Minibinder design against ATP synthase subunit delta

The target is ATP synthase subunit delta from Zetaproteobacteria, possibly a single domain of it.

Target sequence: MSTSQISRRYARALFDLIQEGADLRGDLEKVAAVVATDEVADFLASPEYPAELKKQVIVKSAGGVSSEVDRLVALLADRGKASLLSEIHSFVEEMLHQAESELEADVVVATAMDPALQEKLSAALTASTGKKVRLNVSEDNSILGGMVIRIGDRKIDYSLRAKLNGLRRTLAA

Starting binder sequence: DKKEKKRKLKREFREIIKELKEEGKPTKHIQQRLQSLLIEWLDLAGGSNIPEPFELFKEFYEIHEKIAEKEQ

The predicted pose of the binder on its target:
Amino acid sequence: MSTSQISRRYARALFDLIQEGADLRGDLEKVAAVVATDEVADFLASPEYPAELKKQVIVKSAGGVSSEVDRLVALLADRGKASLLSEIHSFVEEMLHQAESELEADVVVATAMDPALQEKLSAALTASTGKKVRLNVSEDNSILGGMVIRIGDRKIDYSLRAKLNGLRRTLAA
Amino acid sequence: DKKEKKRKLKREFREIIKELKEEGKPTKHIQQRLQSLLIEWLDLAGGSNIPEPFELFKEFYEIHEKIAEKEQ
């Protein structure tokens, strides 16, 4: 049971709340910055200080926070895990960044694709993947017709070339 | 509704095949029609599991062989 696993569990819960509309991101960043300093980290590690004092120092140094971030800091301090706030914030930001990232689709066509058709293709791929899809369209008349789509780690080959090669193999067997 | 859309796309594929046979080559017009059709197929299947009618691909193969002979 690693500290990274614990931090990811807290980060997932906070990410879900942020996605549901909770305005936690700014205050989480502030408390994460406070606990990232060596002086505060050493203070938080010392068993000599009560959890309430650790929470008060973090929240006051951050300039005040929402009641929900205040409760999070209190919870972590009570469990001796307030120092995880920096790693928790990093994982939340990583999760938010991944949720906002676009997919790129490399599309090879035999002849130029109208902008209207490009928008339709992007929309169809967005519906399929659940993420916004940006197209990089190129021409290669050797595919004879149709299209070849590379998106993420997948390849969708609807070219006439591929279909003819497949039929040639089937008929030769 | 999806069944009717699928039938319309198959009919359009046949029209493209017929035009390809008449022209003897994959003209720019035919290639543009095929682009539009494949995007409609992709949209119909949600982009992840597009059904491929085997009969249409067999017709493409036969027409392609005739085009290659004609270019000689």

Every structure here is modelled, and every effect on binding is a computed judgement of the modelled interface, not a measurement.

Round 1. Q35L changes a glutamine in binder helix 2 that hydrogen-bonds to the backbone of target T111 and rests on M113. Predicted stability is unchanged, and the starting design remains the running best. Leucine contacts target V109, M113 and M147, while binder L38 loses M147. The added nonpolar contact may simply offset the lost hydrogen bond.

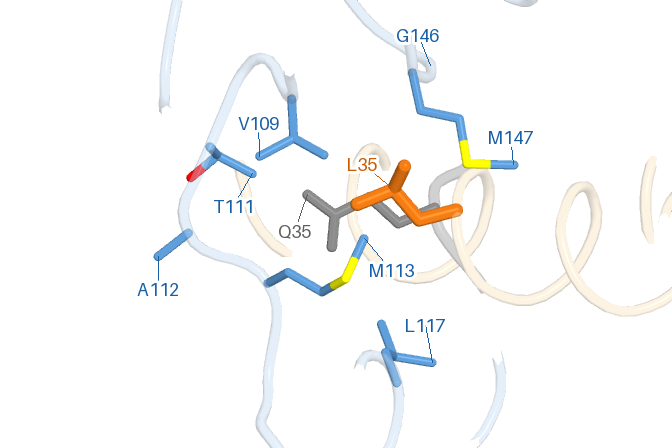
Q35L near target V109, T111, M113 and M147, with the old side chain gray, the new one orange and target residues blue. Each close-up shows one of several predicted models, with close polar atoms joined by dashes; only those that persist from model to model count as bonds in the text.

Round 2. L42I alters a helix 2 leucine that only grazes target L121, A124 and I149. The edit is predicted to stabilize the complex and enters the running best. Isoleucine packs against target Y158, although the salt bridge from binder E40 to target K120 disappears. Branching closer to the backbone probably suits this nonpolar patch better.

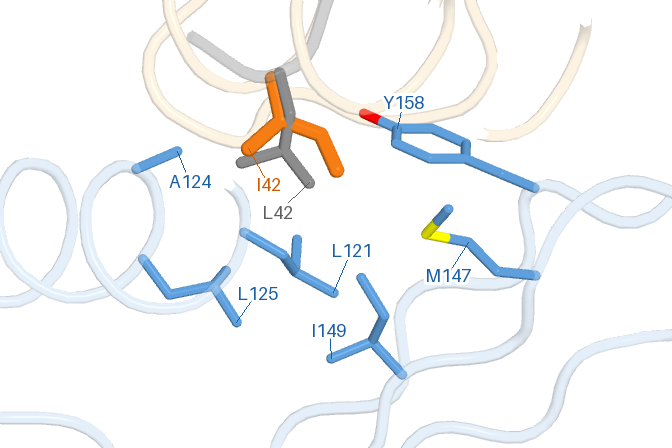
L42I among target L121, A124, I149 and Y158.

Round 3. Q35N shortens the binder glutamine that meets the target's T111 backbone and M113. The prediction is neutral, and the edit is not kept. Asparagine reproduces both contacts, so the position seems to accept either length of amide.

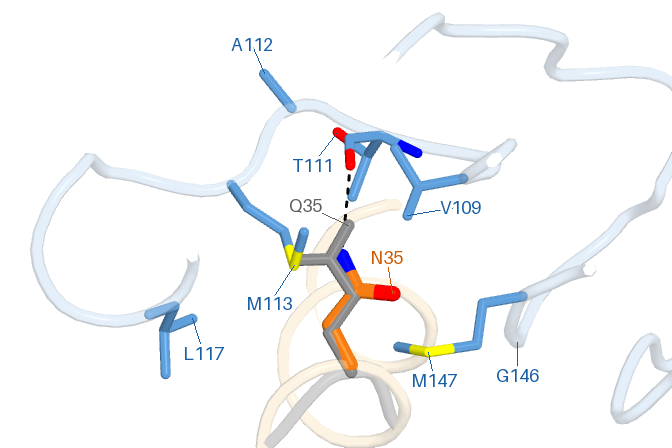
Q35N beside target T111 and M113.

Round 4. A68V replaces a helix 3 alanine with no consistent target contact. No gain or loss is predicted, and alanine stays. Valine also fails to engage the target, which probably explains the indifference, though binder H64 picks up target L167.

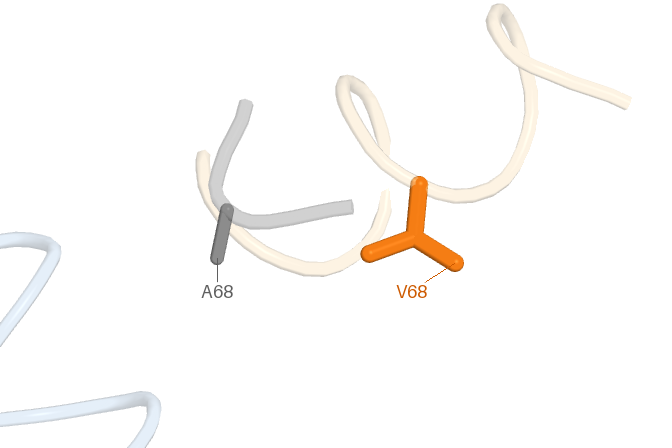
A68V with the old binder superposed on the new pose and no target residue near enough to draw.

Round 5. H64Y changes a helix 3 histidine lying against target L164. Predicted stability holds level, so the running best stands. Tyrosine touches both L164 and L144 of the target, and the backbone of binder G47 hydrogen-bonds to target S128. These extra contacts bring no evident benefit.

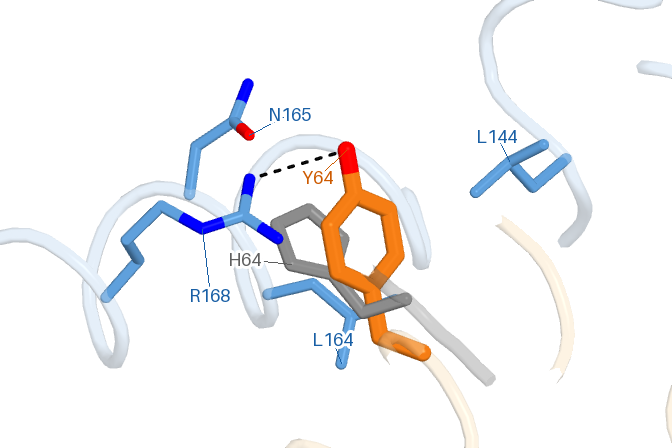
H64Y near target L144, L164 and R168.

Round 6. I39M+F60I edits both contacting helices: binder I39 sits on target L117, K120, L121 and M147, and F60 on target L164. The pair is predicted to destabilize the complex greatly and is dropped. The model finds no reliable placement for the binder, so there are no new contacts to read. Either reshaped hydrophobic side chain could be responsible.

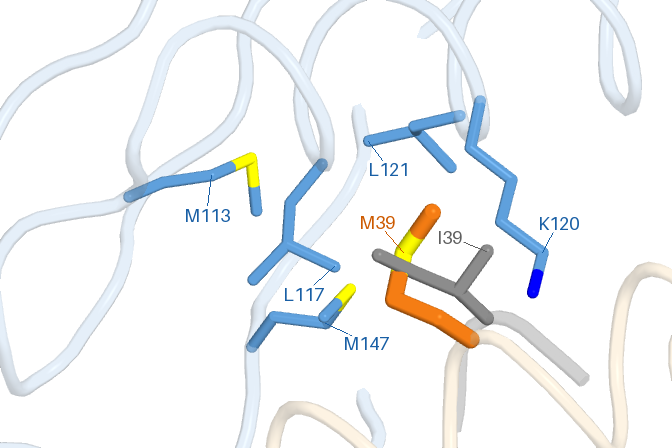
I39M amid target L117, K120, L121 and M147.

Round 7. L34K+D43W+Y61V changes three binder residues. L34 covers target G145, G146 and L160, D43 touches A124, and Y61 rests on L171. The result is a large predicted loss, and none of the edits is kept. The binding arrangement becomes uncertain. A charge on a nonpolar surface, a bulky indole and the removal of an aromatic ring are all plausible causes that cannot be separated here.

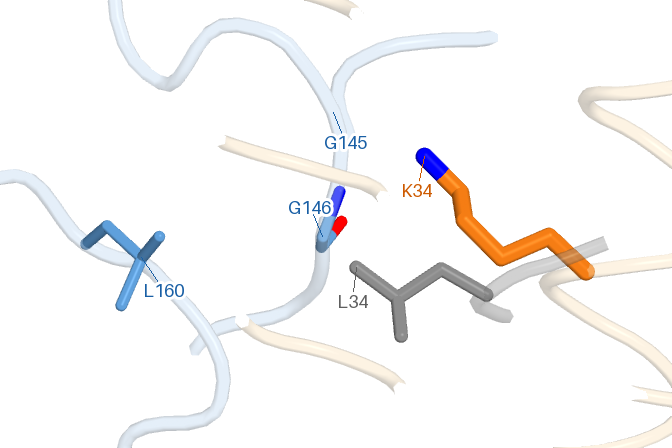
L34K by target G145, G146 and L160.

Round 8. G47I adds a side chain to a binder loop glycine that only brushes target S128 and R154. A predicted gain makes this the running best. Isoleucine packs against target L125, R154 and Y158, and its backbone hydrogen-bonds to S128 and Y158. It likely fills space that glycine left empty and helps settle the loop against the target.

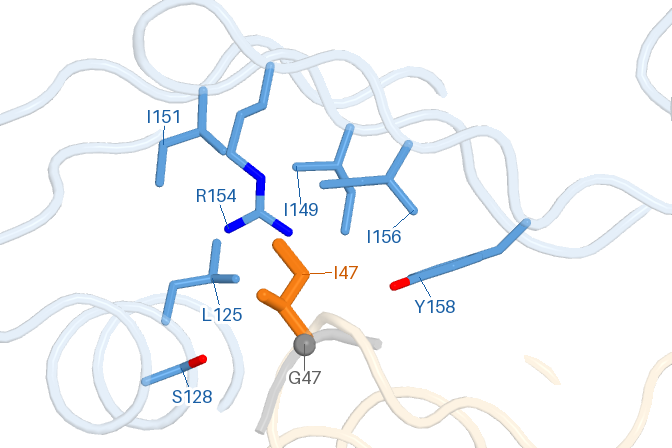
G47I with target L125, S128, R154 and Y158.

Round 9. L34F puts a ring in place of the helix 2 leucine on target G145, G146 and L160. It is predicted to destabilize the complex, and leucine is retained. Phenylalanine keeps the glycines but loses L160. Glycines leave the target backbone exposed to close packing, and a rigid ring may be unable to lie there while also reaching L160.

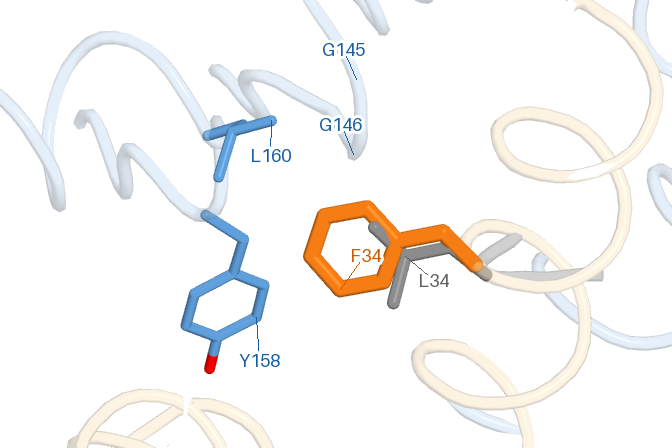
L34F against target G145, G146 and L160.

Round 10. I39V trims one carbon from the helix 2 isoleucine, which now touches target M113, L117, K120 and L121. This is a predicted gain and is carried forward. Valine keeps all of these except M113, and binder Q31 gains packing with target L144. The smaller side chain may let the helix seat more comfortably.

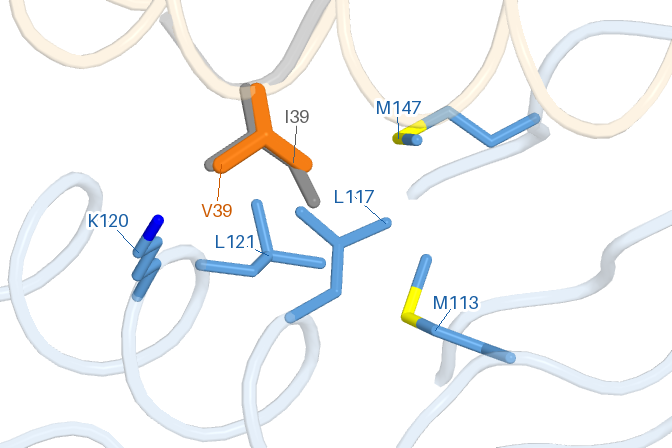
I39V near target M113, L117, K120 and L121.

Round 11. Q31K+I50L+P51H combines a helix 2 edit with two in the loop. Binder Q31 contacts target A110, T111 and L144 and hydrogen-bonds to the L144 backbone, I50 skims target Y158, and P51 has no lasting contact. Together they give a predicted loss and are set aside. K31 keeps A110 and T111 but loses L144 entirely. L50 reaches target I156 and Y158, H51 stays free, and binder I47 gains target L125. The missing hydrogen bond or the missing proline could each contribute.

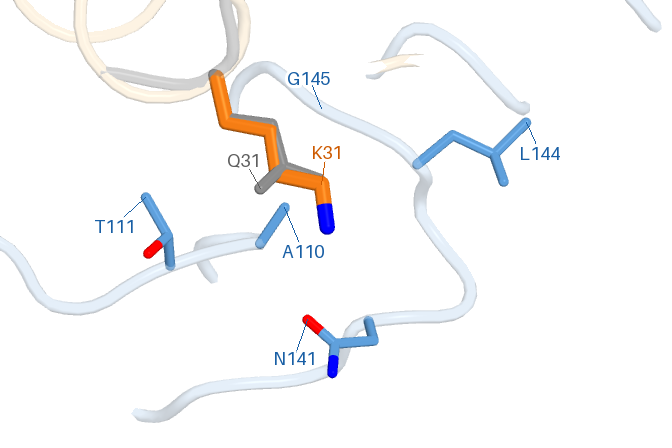
Q31K near target A110, T111 and L144.

Round 12. In Q32S+D43N+I47L, binder Q32 has marginal contact with target T111 and D43 touches A124, while I47 packs on target R154 and I156 and hydrogen-bonds through its backbone to S128. The set is predicted to stabilize the complex and becomes the running best. S32 and N43 match their predecessors' contacts, and L47 keeps the packing but moves its backbone bond to Y158. In helix 3, binder F54 gains target L167 and F57 gains L160 and L164, while H64 loses a hydrogen bond to target R168. Better seating of that helix may explain the gain, but no single edit can be credited.

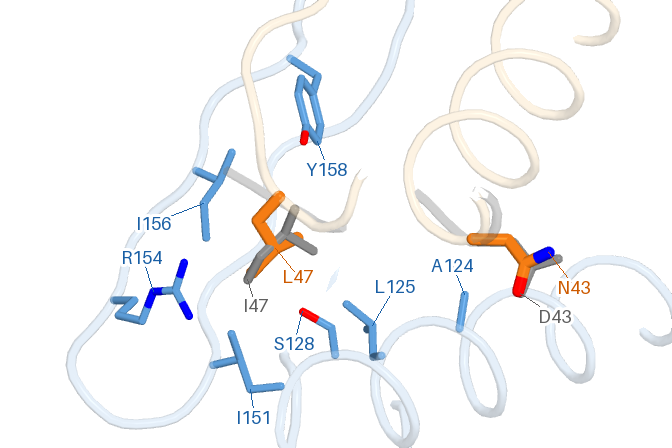
I47L and D43N with target A124, S128, R154, I156 and Y158.

Round 13. I50L+A68E changes a loop isoleucine that now just grazes target K163 and a helix 3 alanine that has no consistent contact. The model predicts a gain, and both edits join the running best. The L50 backbone hydrogen-bonds to target K163, E68 makes no regular contact, and binder F57 loses target L160. The new bond is a plausible cause, though glutamate could also help through its charge or solubility.

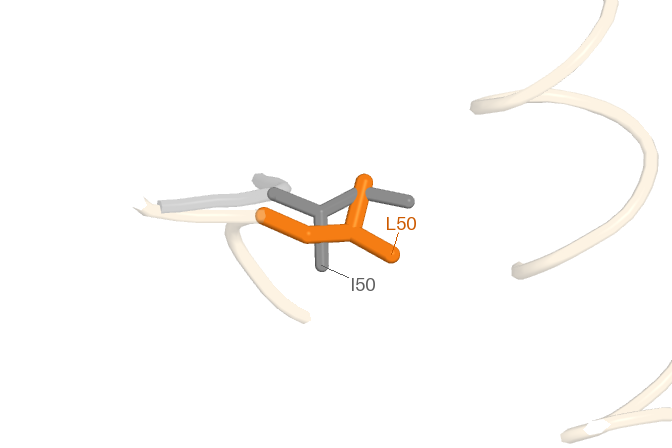
I50L, with no target residue close enough to be shown.

Round 14. P26V+Q31F+I42P replaces binder P26, which rests on target L144; Q31, which contacts A110 and T111 and hydrogen-bonds to the L144 backbone; and I42, which lies on A124 and Y158. The combination is predicted to destabilize the complex severely and is discarded. No dependable binding arrangement emerges. Proline may disrupt helix 2, and phenylalanine cannot make glutamine's hydrogen bond, but their separate effects are unknown.

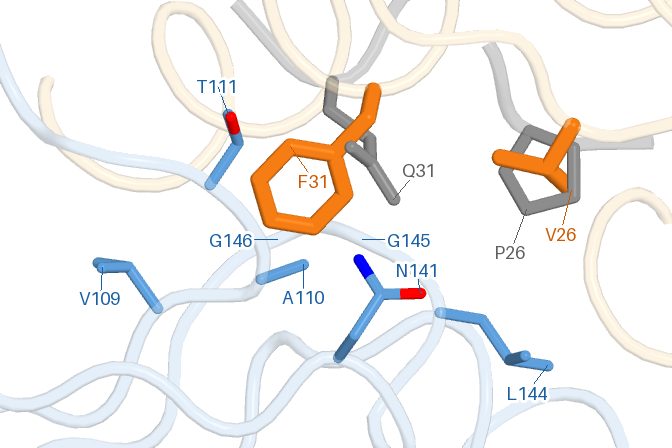
Q31F and P26V near target A110, T111 and L144, with the variant superposed on the earlier design's pose.

Round 15. F60M swaps the helix 3 phenylalanine on target L164 for a flexible chain. A large predicted loss leaves the running best in place. Methionine touches target L160, K163 and L164, binder L47 gains L125, and H64 and E68 form polar links to target R168. However, binder F13 and L50 lose target K163, and F54 loses L167. The ring may hold the binder's helices in register, which would also fit the loss in round 6, where isoleucine replaced it.

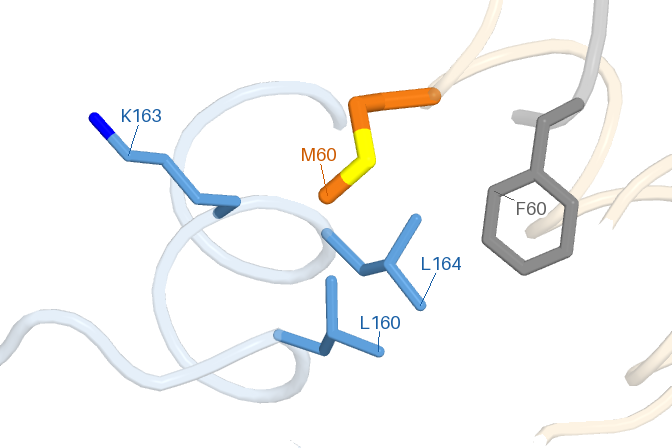
F60M near target L160, K163 and L164, with the old binder superposed on the new pose.

Round 16. Y61Q replaces a helix 3 tyrosine that now spans target L164, L167, R168 and L171. It is predicted to destabilize the complex sharply, so tyrosine stays. Glutamine retains only L167 and L171. Binder L47 gains target L125, but F13 and L50 lose K163, and S48 loses its backbone bond to Y158. This leucine-rich target helix appears to need a broad ring, consistent with the loss in round 7, which included valine here.

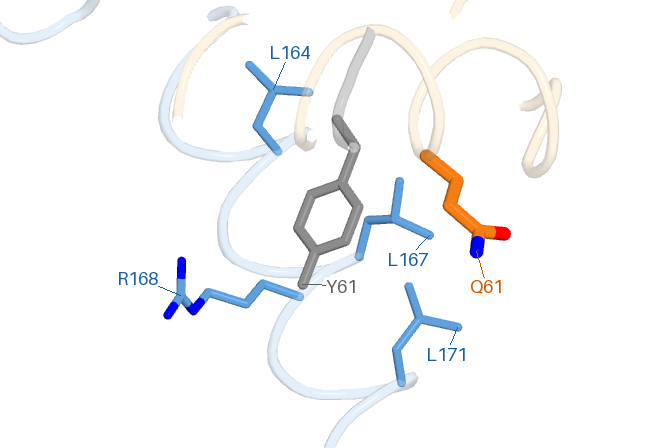
Y61Q against target L164, L167, R168 and L171.

Round 17. P51H, now on its own, changes the binder loop proline that has no lasting target contact. The predicted loss is large, and proline is kept. Histidine makes no regular contact either, while binder L47 gains target L125 and F13 loses K163. These small shifts do not explain the result. Proline restricts the backbone and probably shapes the loop, so its removal may also have contributed in round 11.

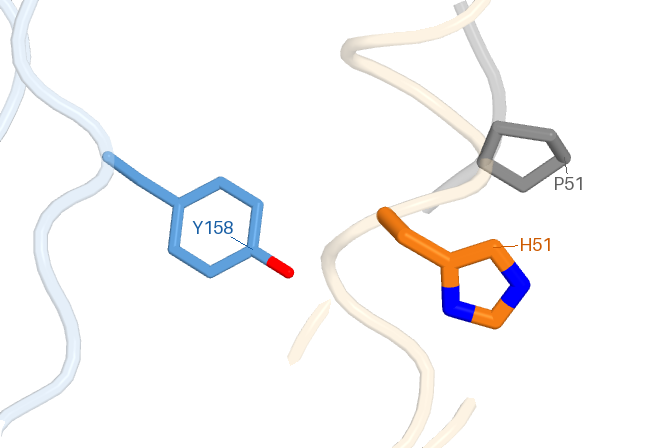
P51H near target Y158, with the old binder superposed on the new pose.

Round 18. L47I+S48D edits two binder loop neighbours whose backbones hydrogen-bond to target Y158, with L47 also packing on R154 and I156. The pair brings a large predicted loss and is not adopted. I47 keeps the packing but bonds to target S128 instead, and D48 forms a salt bridge with R154. Binder L50 gains packing on target Y158, but F13, L50 and E52 all lose K163. The salt bridge seems not to compensate for a rearranged loop, although neither edit is isolated.

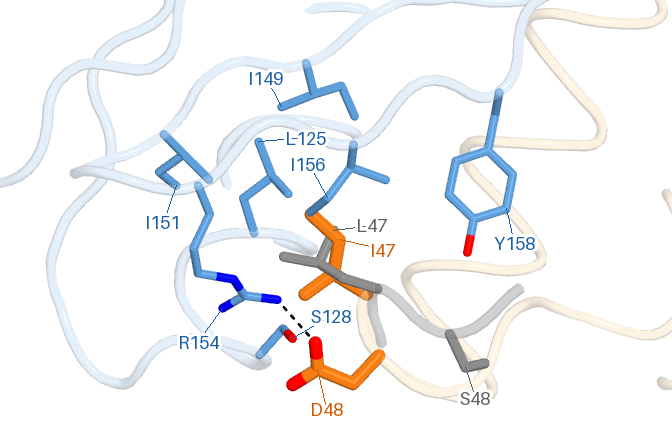
L47I and S48D with target S128, R154, I156 and Y158.

The best design overall comes from round 13 and differs from the start by Q32S+I39V+L42I+D43N+G47L+I50L+A68E. It shows a large predicted gain over the starting design, and its interface is modelled with confidence.

Final binder sequence: DKKEKKRKLKREFREIIKELKEEGKPTKHIQSRLQSLLVEWINLAGLSNLPEPFELFKEFYEIHEKIEEKEQ

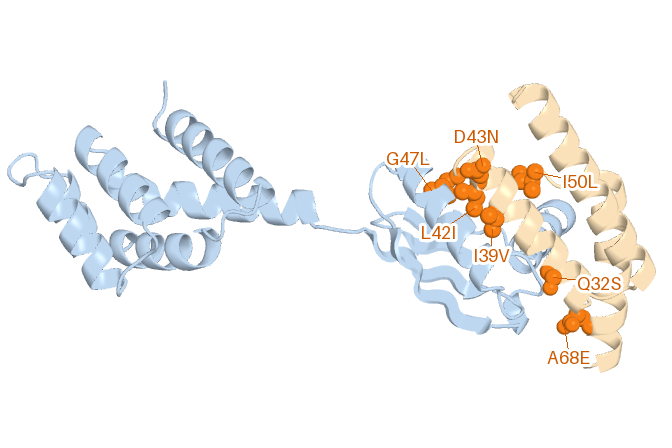
The final complex, with the target pale blue, the binder pale orange and side chains that differ from the start as orange spheres.

The predictions favor a largely hydrophobic interface with well-placed backbone hydrogen bonds. On binder helix 2, they prefer leucine to phenylalanine at 34, over target G145, G146 and L160, and compact branched residues at 39 and 42: valine against target L117, K120 and L121, and isoleucine against A124 and Y158. Binder Q31 bonds to the target's L144 backbone and appears worth keeping, although it was only changed in combinations. Position 35 accepts glutamine, asparagine or leucine.

In the binder loop, the predictions favor an aliphatic side chain over glycine at 47, facing target R154 and I156, and proline at 51. The best design has backbone bonds from binder 47 and 48 to target Y158 and from 50 to K163. On helix 3, the aromatic F60 and Y61 are favored against the target helix bearing L164, L167 and L171, while 64 and 68 are more tolerant.

The changes to avoid are removing those rings or the loop proline, and putting a ring at 34. Added contacts or salt bridges are not enough for a predicted gain, particularly when they come at the expense of the binder's hold on target Y158 and K163.